The target is pyridoxamine 5'-phosphate oxidase from Cytophagales.

Target sequence: MLSELTSDVIETMLVNQYFGRLGCAAENRILIEPVMYYYDGHFIYGLTRQGTKTQLLHKNPNVAFEIDEAVGQGSWRSVVIEGVYEELLGDDRDDALFFLRQRKIPVFADERFGYPGVEAPVGHKVVYPVVYRIRIVSKTGRCYQRSLDFHQIVEDHTA

Starting minibinder sequence: NKIEELRREMRKELRELRENFKKLRADIISQGQSHQLPIFDEFYQLLVEDIKAVYKEKIEKEKKQ

Predicted complex (target, then binder):
Amino acid sequence: MLSELTSDVIETMLVNQYFGRLGCAAENRILIEPVMYYYDGHFIYGLTRQGTKTQLLHKNPNVAFEIDEAVGQGSWRSVVIEGVYEELLGDDRDDALFFLRQRKIPVFADERFGYPGVEAPVGHKVVYPVVYRIRIVSKTGRCYQRSLDFHQIVEDHTA
Amino acid sequence: NKIEELRREMRKELRELRENFKKLRADIISQGQSHQLPIFDEFYQLLVEDIKAVYKEKIEKEKKQ
């Protein structure tokens, strides 16, 4: 059974997840790519390399963004966002990077467990990534509830 | 000197980033999303590259004084 999500559920899903699908289109091309993101309650922030995706987004900044989750046996929720891609520069870029670098683990993150410091080797070439945000135009949430009681008894002869 | 101070600051920022993202990586795995770790690792690498680019420019500017 399909139904609509409430605003509270939509907000909770956006706050608690790490990954979504970003869709863009220009010049008879459509790209959909999985991305890591951060939602601050107003904007969706992300980080990417210069490339085909950013070239398309410079030509048409209108995007779709989607997240989903499983909620049980065959049941799911999804949120689809219509929005506008904006590249961040200067102070806005620095502010977004602060949030992206400082992203905290929800619940149960605990400094009592301590982690040893480890320095990672570094590459020989460095380039600035593109820092962007999505300005949200609309949010639509859907939920599918699978009816297991009636459709999953086909093979059970031992009950 | 100032160049050594800048390198020390960069290593501190990289260490703090790594420690935070190590916890995020574990959380992603605990949520059953290990199939998404390549996206997470790329995101982490982009943040590392940004920190290094910032400090490379600061160090080059300091060398020209």

All structures and binding changes here are computed by a model, not measured.

## Round 1

How does the binder fare with alanine in place of Glu19, glycine in place of Lys23 and glutamine in place of Lys52?

Prediction: Computed binding is essentially unchanged, and the starting design remains the incumbent. The pose shifts, and position 23 loses the target's Ile105 while binder Leu24 gains its Met36, perhaps compensating. Positions 19 and 52 have little contact to lose.

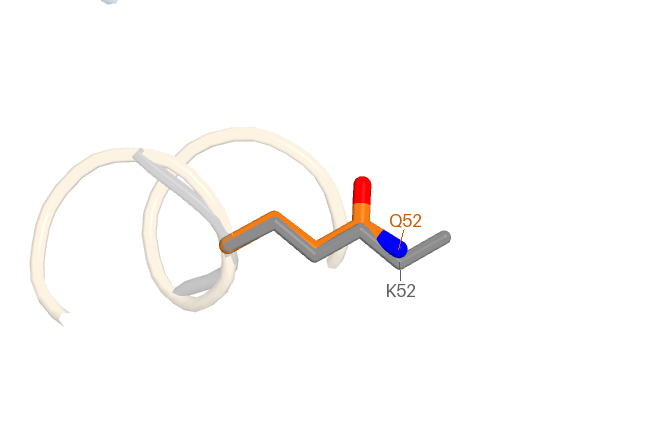
Glutamine in place of Lys52, with old side chains gray, new ones orange and target residues blue, though none is close enough to appear here. Here and below, any dashes link polar atoms that lie close in one sampled model; the discussion ignores those that don't recur across predictions.

## Round 2

What follows from aspartate in place of Leu24, proline in place of Asp27 and tryptophan in place of Gln36?

Prediction: Predicted binding is weaker. In a shifted pose, position 24 trades the target's Tyr18, Arg103, Lys104 and Ile105 for Pro106 alone, and position 27 loses its hydrogen bond to Tyr18. Proline may also distort the first helix.

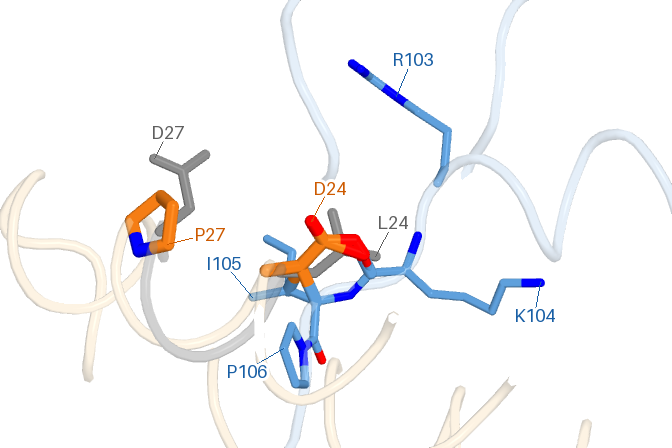
Aspartate and proline in place of Leu24 and Asp27, with target residues Arg103 to Pro106.

## Round 3

What if the binder has tyrosine in place of Asn20, glutamate in place of Asp50 and tryptophan in place of Val54?

Prediction: Predicted affinity decreases. Glu50 preserves the salt bridges to target Arg93 and Arg101, but Tyr20 lacks asparagine's hydrogen bonds to the target backbone. The pose shifts, possibly to accommodate the large rings, and binder Phe21, Leu24 and Leu47 each lose packing.

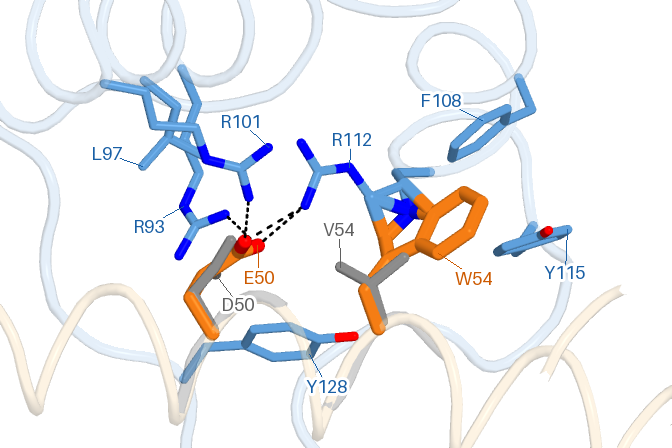
Glutamate and tryptophan in place of Asp50 and Val54, with target Arg93, Arg101, Tyr115 and Tyr128.

## Round 4

What about arginine in place of Gln36, alanine in place of Glu49 and leucine in place of Lys52?

Prediction: The calculation disfavors them. Binder position 49 loses its salt bridge to the target's Arg49, and Arg36 brings positive charge near the target's Arg21. Either electrostatic change could contribute.

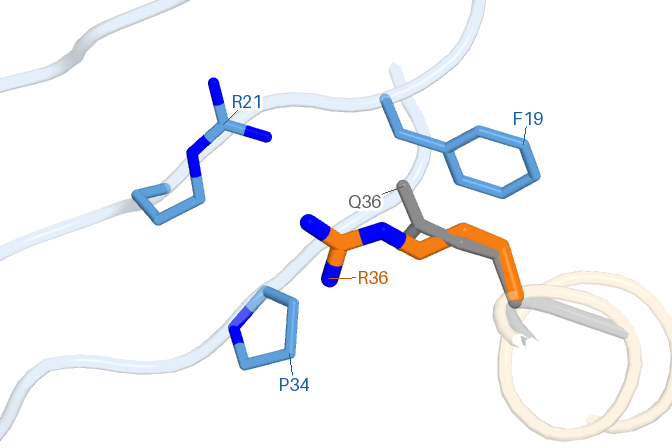
Arginine in place of Gln36, with target Phe19, Arg21 and Pro34.

## Round 5

What comes of tryptophan in place of Gln36 and methionine in place of Val54?

Prediction: Predicted affinity holds about level, so the incumbent stays. Tryptophan reaches beyond target Phe19 to Arg21 and Pro34, while methionine, like valine, only grazes target Tyr128. The added contact brings the pair no evident advantage.

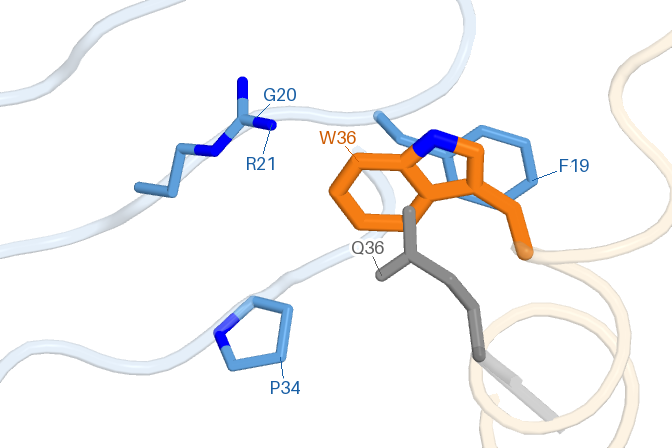
Tryptophan in place of Gln36, with target Phe19, Arg21 and Pro34.

## Round 6

How does the binder respond to isoleucine in place of Asn20, valine in place of Leu24 and glutamine in place of Lys56?

Prediction: It is predicted to bind better and becomes the incumbent. The smaller Val24 still meets target Tyr18, Arg103 and Ile105, and binder Phe21 now reaches Arg103. Ile20 gives up hydrogen bonds to the target backbone, and Gln56 has no lasting contact. The first helix may sit better, but no single substitution can be credited.

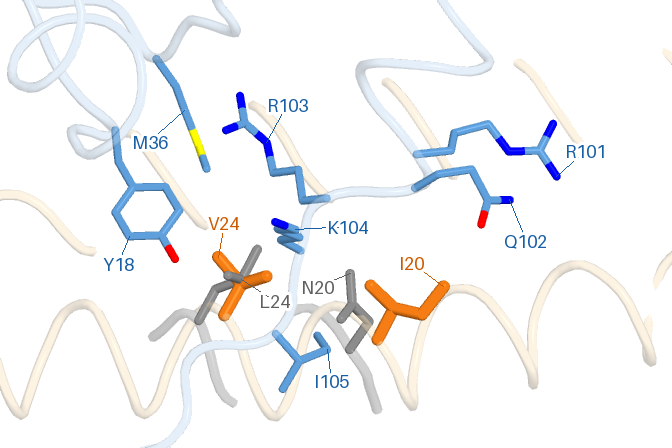
Valine and isoleucine in place of Leu24 and Asn20, with target Tyr18, Arg101, Arg103 and Ile105.

## Round 7

What happens with glutamate in place of Arg15 and threonine in place of Ile39?

Prediction: Predicted binding is stronger, and both substitutions carry forward. Threonine, branched like isoleucine, keeps the contacts with target Phe19, Pro34 and Val35, while position 15 stays off the interface. Binder Lys23 gains a salt bridge to target Glu111, so the benefit may be indirect.

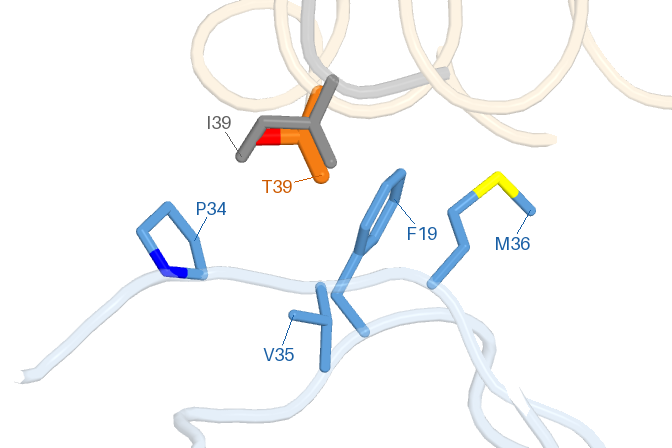
Threonine in place of Ile39, with target Phe19, Pro34, Val35 and Met36.

## Round 8

What is the effect of tyrosine in place of Arg25, glutamine in place of Asp50 and methionine in place of Glu57?

Prediction: This variant is predicted to bind worse. Neutral Gln50 offers a hydrogen bond to target Arg93 where aspartate forms salt bridges with Arg93 and Arg101, and Met57 loses the hydrogen bond to target Tyr128. Position 25 moves from target Tyr115 to Phe113. Removing the acids is a plausible cause.

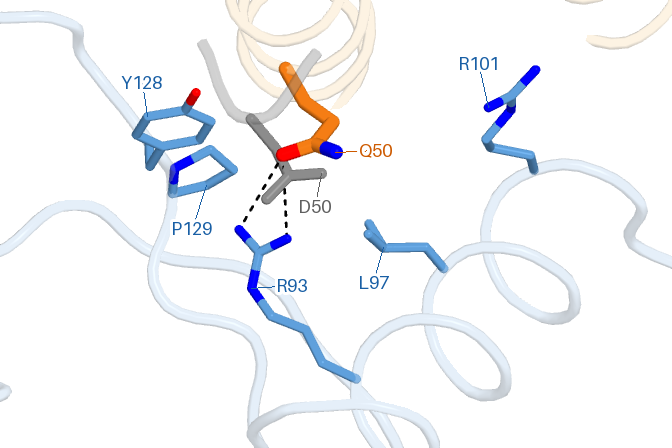
Glutamine in place of Asp50, with target Arg93, Leu97, Arg101 and Pro129.

## Round 9

What about phenylalanine in place of Arg18, lysine in place of Glu49 and phenylalanine in place of Ile51?

Prediction: Predicted affinity decreases sharply. No reliable pose emerges, so new contacts cannot explain the result. Lysine might repel the target's Arg49, and a ring at position 51 might crowd its Arg101.

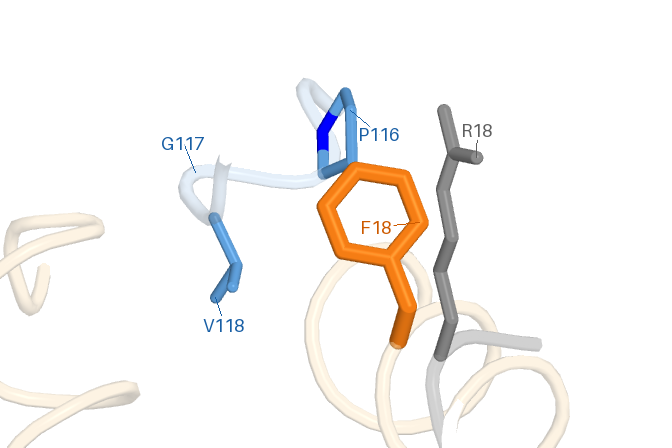
Phenylalanine in place of Arg18, overlaid on the incumbent's pose, with target Pro116, Gly117 and Val118.

## Round 10

What follows from glutamine in place of Ala26 and proline in place of Leu46?

Prediction: The calculation strongly disfavors the pair. Leu46 nestles against target Leu47, Thr48, Arg49 and Pro129, whereas proline, in a different pose, makes only a backbone hydrogen bond to Arg49. Position 26 loses target Asp110. Besides removing packing, proline probably disrupts the second helix.

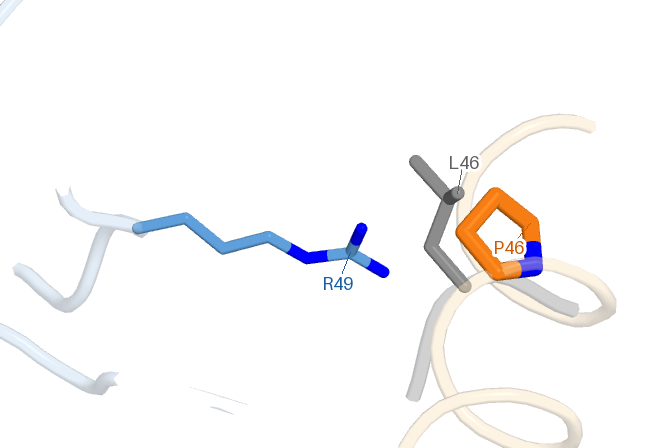
Proline in place of Leu46, with target Arg49.

## Round 11

What if the binder has arginine in place of Gln31, glutamine in place of Lys52 and aspartate in place of Glu57?

Prediction: Predicted affinity increases, making this the incumbent. Arg31 lies against target Tyr18 and hydrogen-bonds to the backbone of Asn16, while Gln52 bonds to the backbone of target Val118. Asp57 keeps the hydrogen bond to target Tyr128 and adds packing there. Gln52 makes no such bond in round 1, so its role seems to depend on context.

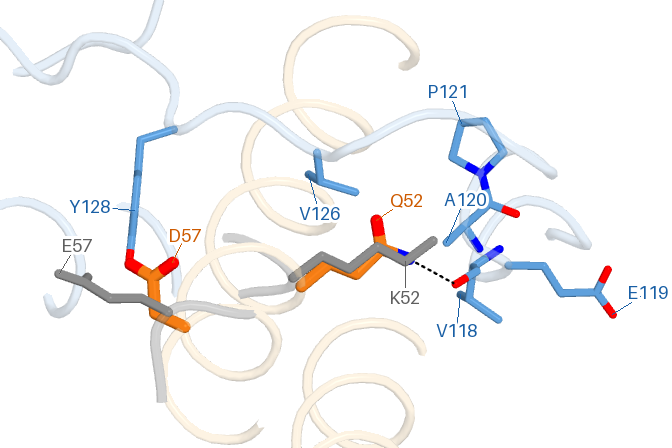
Glutamine and aspartate in place of Lys52 and Glu57, with target Val118, Val126 and Tyr128.

## Round 12

What comes of arginine in place of Lys22, valine in place of Glu42 and leucine in place of Asp57?

Prediction: Predicted binding is much weaker. The binder docks differently, with position 22 losing target Phe113 and position 57 losing target Tyr128. Leucine's side chain cannot hydrogen-bond, which may contribute. Position 42 has no stable contact either way.

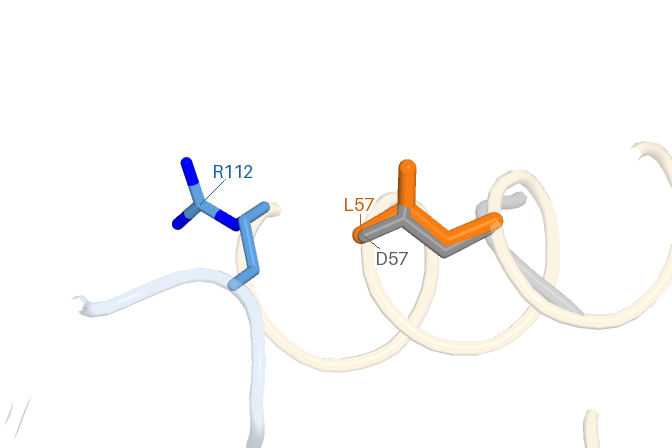
Leucine in place of Asp57, with target Arg112.

## Round 13

How does the binder fare with methionine in place of Phe21, glutamine in place of Ile28 and isoleucine in place of Val48?

Prediction: It is disfavored by the calculation. Met21 keeps target Arg101 but loses Arg103, and polar Gln28 keeps target Tyr18 but loses Phe19. Position 48 loses only a glancing contact. Thinner packing along the first helix is a likely explanation.

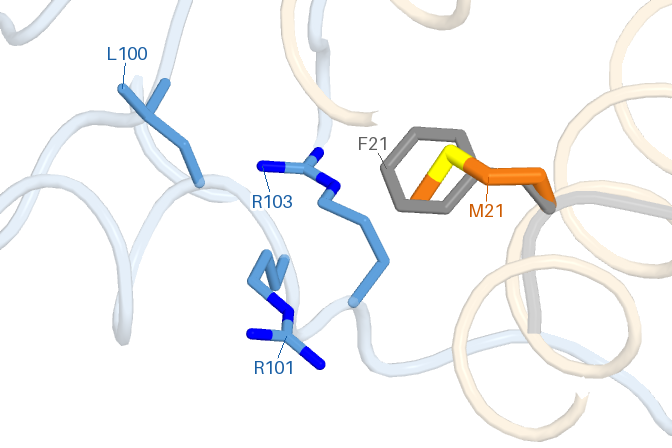
Methionine in place of Phe21, with target Leu100, Arg101 and Arg103.

## Round 14

What happens with tryptophan in place of both Arg25 and Asp57, and phenylalanine in place of Gln36?

Prediction: The variant is predicted to bind far worse, and its pose is too uncertain to explain why. The incumbent's contacts with target Phe113, Tyr128 and Phe19 are all at stake. Round 5 tolerates a ring at position 36, which casts more suspicion on the tryptophans.

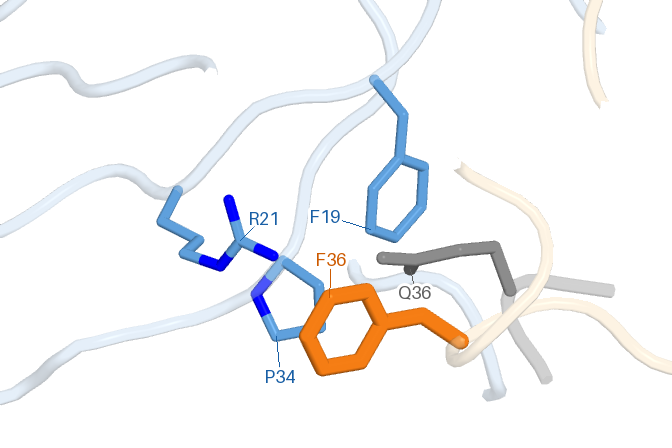
Phenylalanine in place of Gln36, with target Phe19, Arg21 and Pro34.

## Round 15

What about isoleucine in place of Lys22, glutamate in place of Arg31 and threonine in place of Gln36?

Prediction: Predicted affinity decreases greatly. Glu31 hydrogen-bonds to target Tyr18 instead of the Asn16 backbone, Ile22 loses target Phe113, and Thr36 retains target Phe19. As the pose shifts, binder Leu17 and Phe21 leave target Arg101, suggesting a loosened first helix.

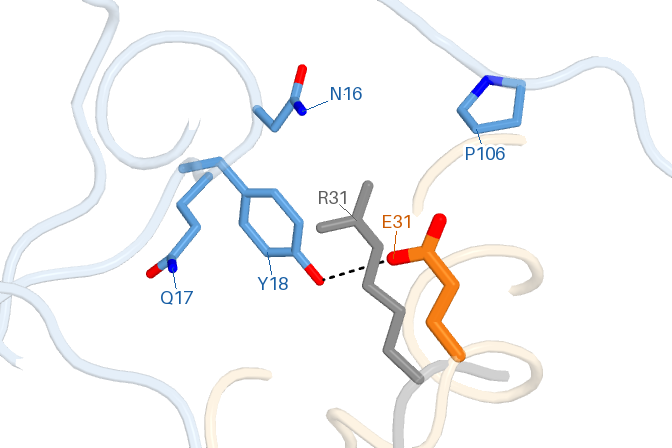
Glutamate in place of Arg31, with target Asn16, Gln17, Tyr18 and Pro106.

## Round 16

What is the effect of tyrosine in place of Phe21, valine in place of Thr39 and histidine in place of Phe40?

Prediction: Predicted binding is weaker. Tyr21 loses target Arg101 and Arg103, perhaps because its hydroxyl fits poorly. Val39 adds target Pro34, and His40 still meets target Phe19 and Met36, although its polar ring may suit these nonpolar partners less well.

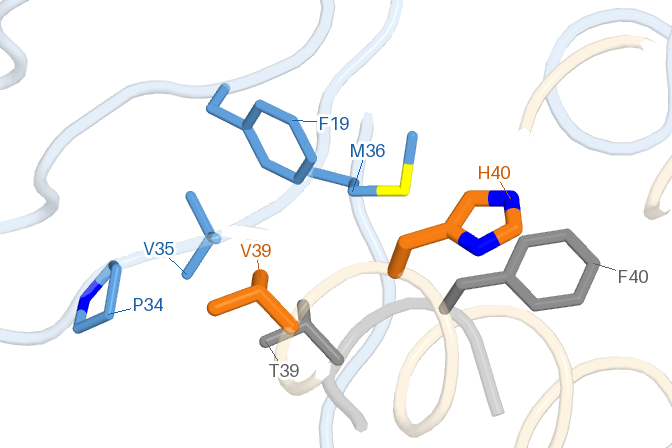
Valine and histidine in place of Thr39 and Phe40, with target Phe19, Pro34, Val35 and Met36.

## Round 17

What follows from phenylalanine in place of Ile20, glutamine in place of Glu42 and aspartate in place of Glu49?

Prediction: The calculation heavily disfavors them. In a different pose, Phe20 rests on target Pro106, Gln42 stays off the interface, and Asp49 loses the target's Arg49 and Val126. The shorter acid may lack reach, or the new ring may displace the binder.

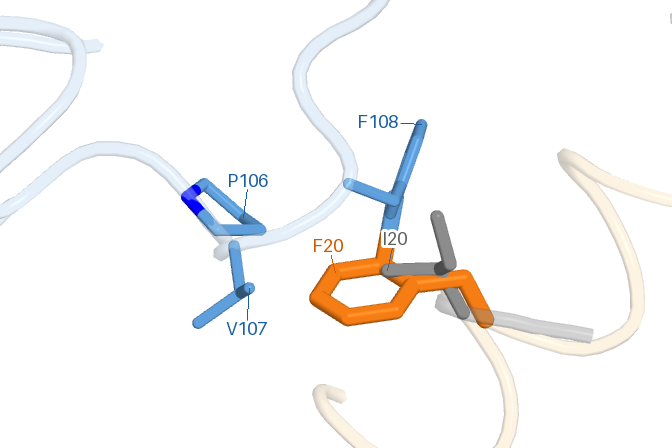
Phenylalanine in place of Ile20, with target Pro106, Val107 and Phe108.

## What the predictions favor

The best design combines the substitutions of rounds 6, 7 and 11 and is predicted to bind far better than the start, with a confidently modelled interface.

Final sequence: NKIEELRREMRKELEELREIFKKVRADIISRGQSHQLPTFDEFYQLLVEDIQAVYQDKIEKEKKQ

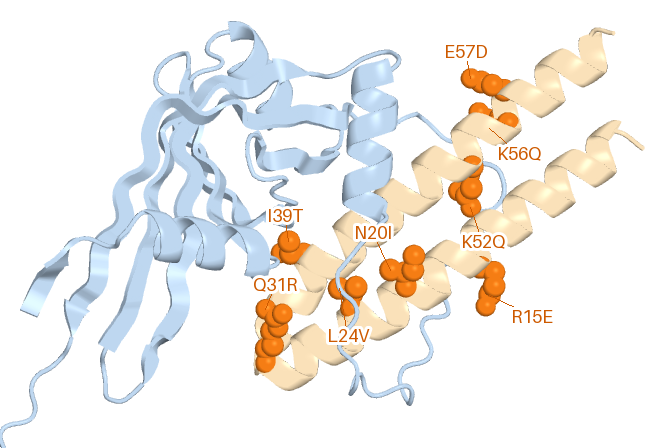
The final complex, with the target pale blue, the binder pale orange and side chains that differ from the start as orange spheres.

The predictions favor a nonpolar core. On the binder's first helix, Phe21 lies against target Arg101 and Arg103, while Val24 and Ile28 meet target Tyr18. On the second, Phe40, Phe43, Leu46 and Leu47 cover a surface that includes the target's Phe19, Met36, Leu47 and Leu100, with compact Thr39 alongside.

Around this core, they favor matched polar partners: binder Glu49 for target Arg49, Asp50 for target Arg93, an acid at position 57 for target Tyr128, and hydrogen-bond donors at positions 31 and 52 for the target backbone.

They disfavor variants that put proline in a helix, remove those acids, replace Phe21, bring positive charge near target arginines or place a large ring at position 20. Because every round combines substitutions, these preferences remain inferences.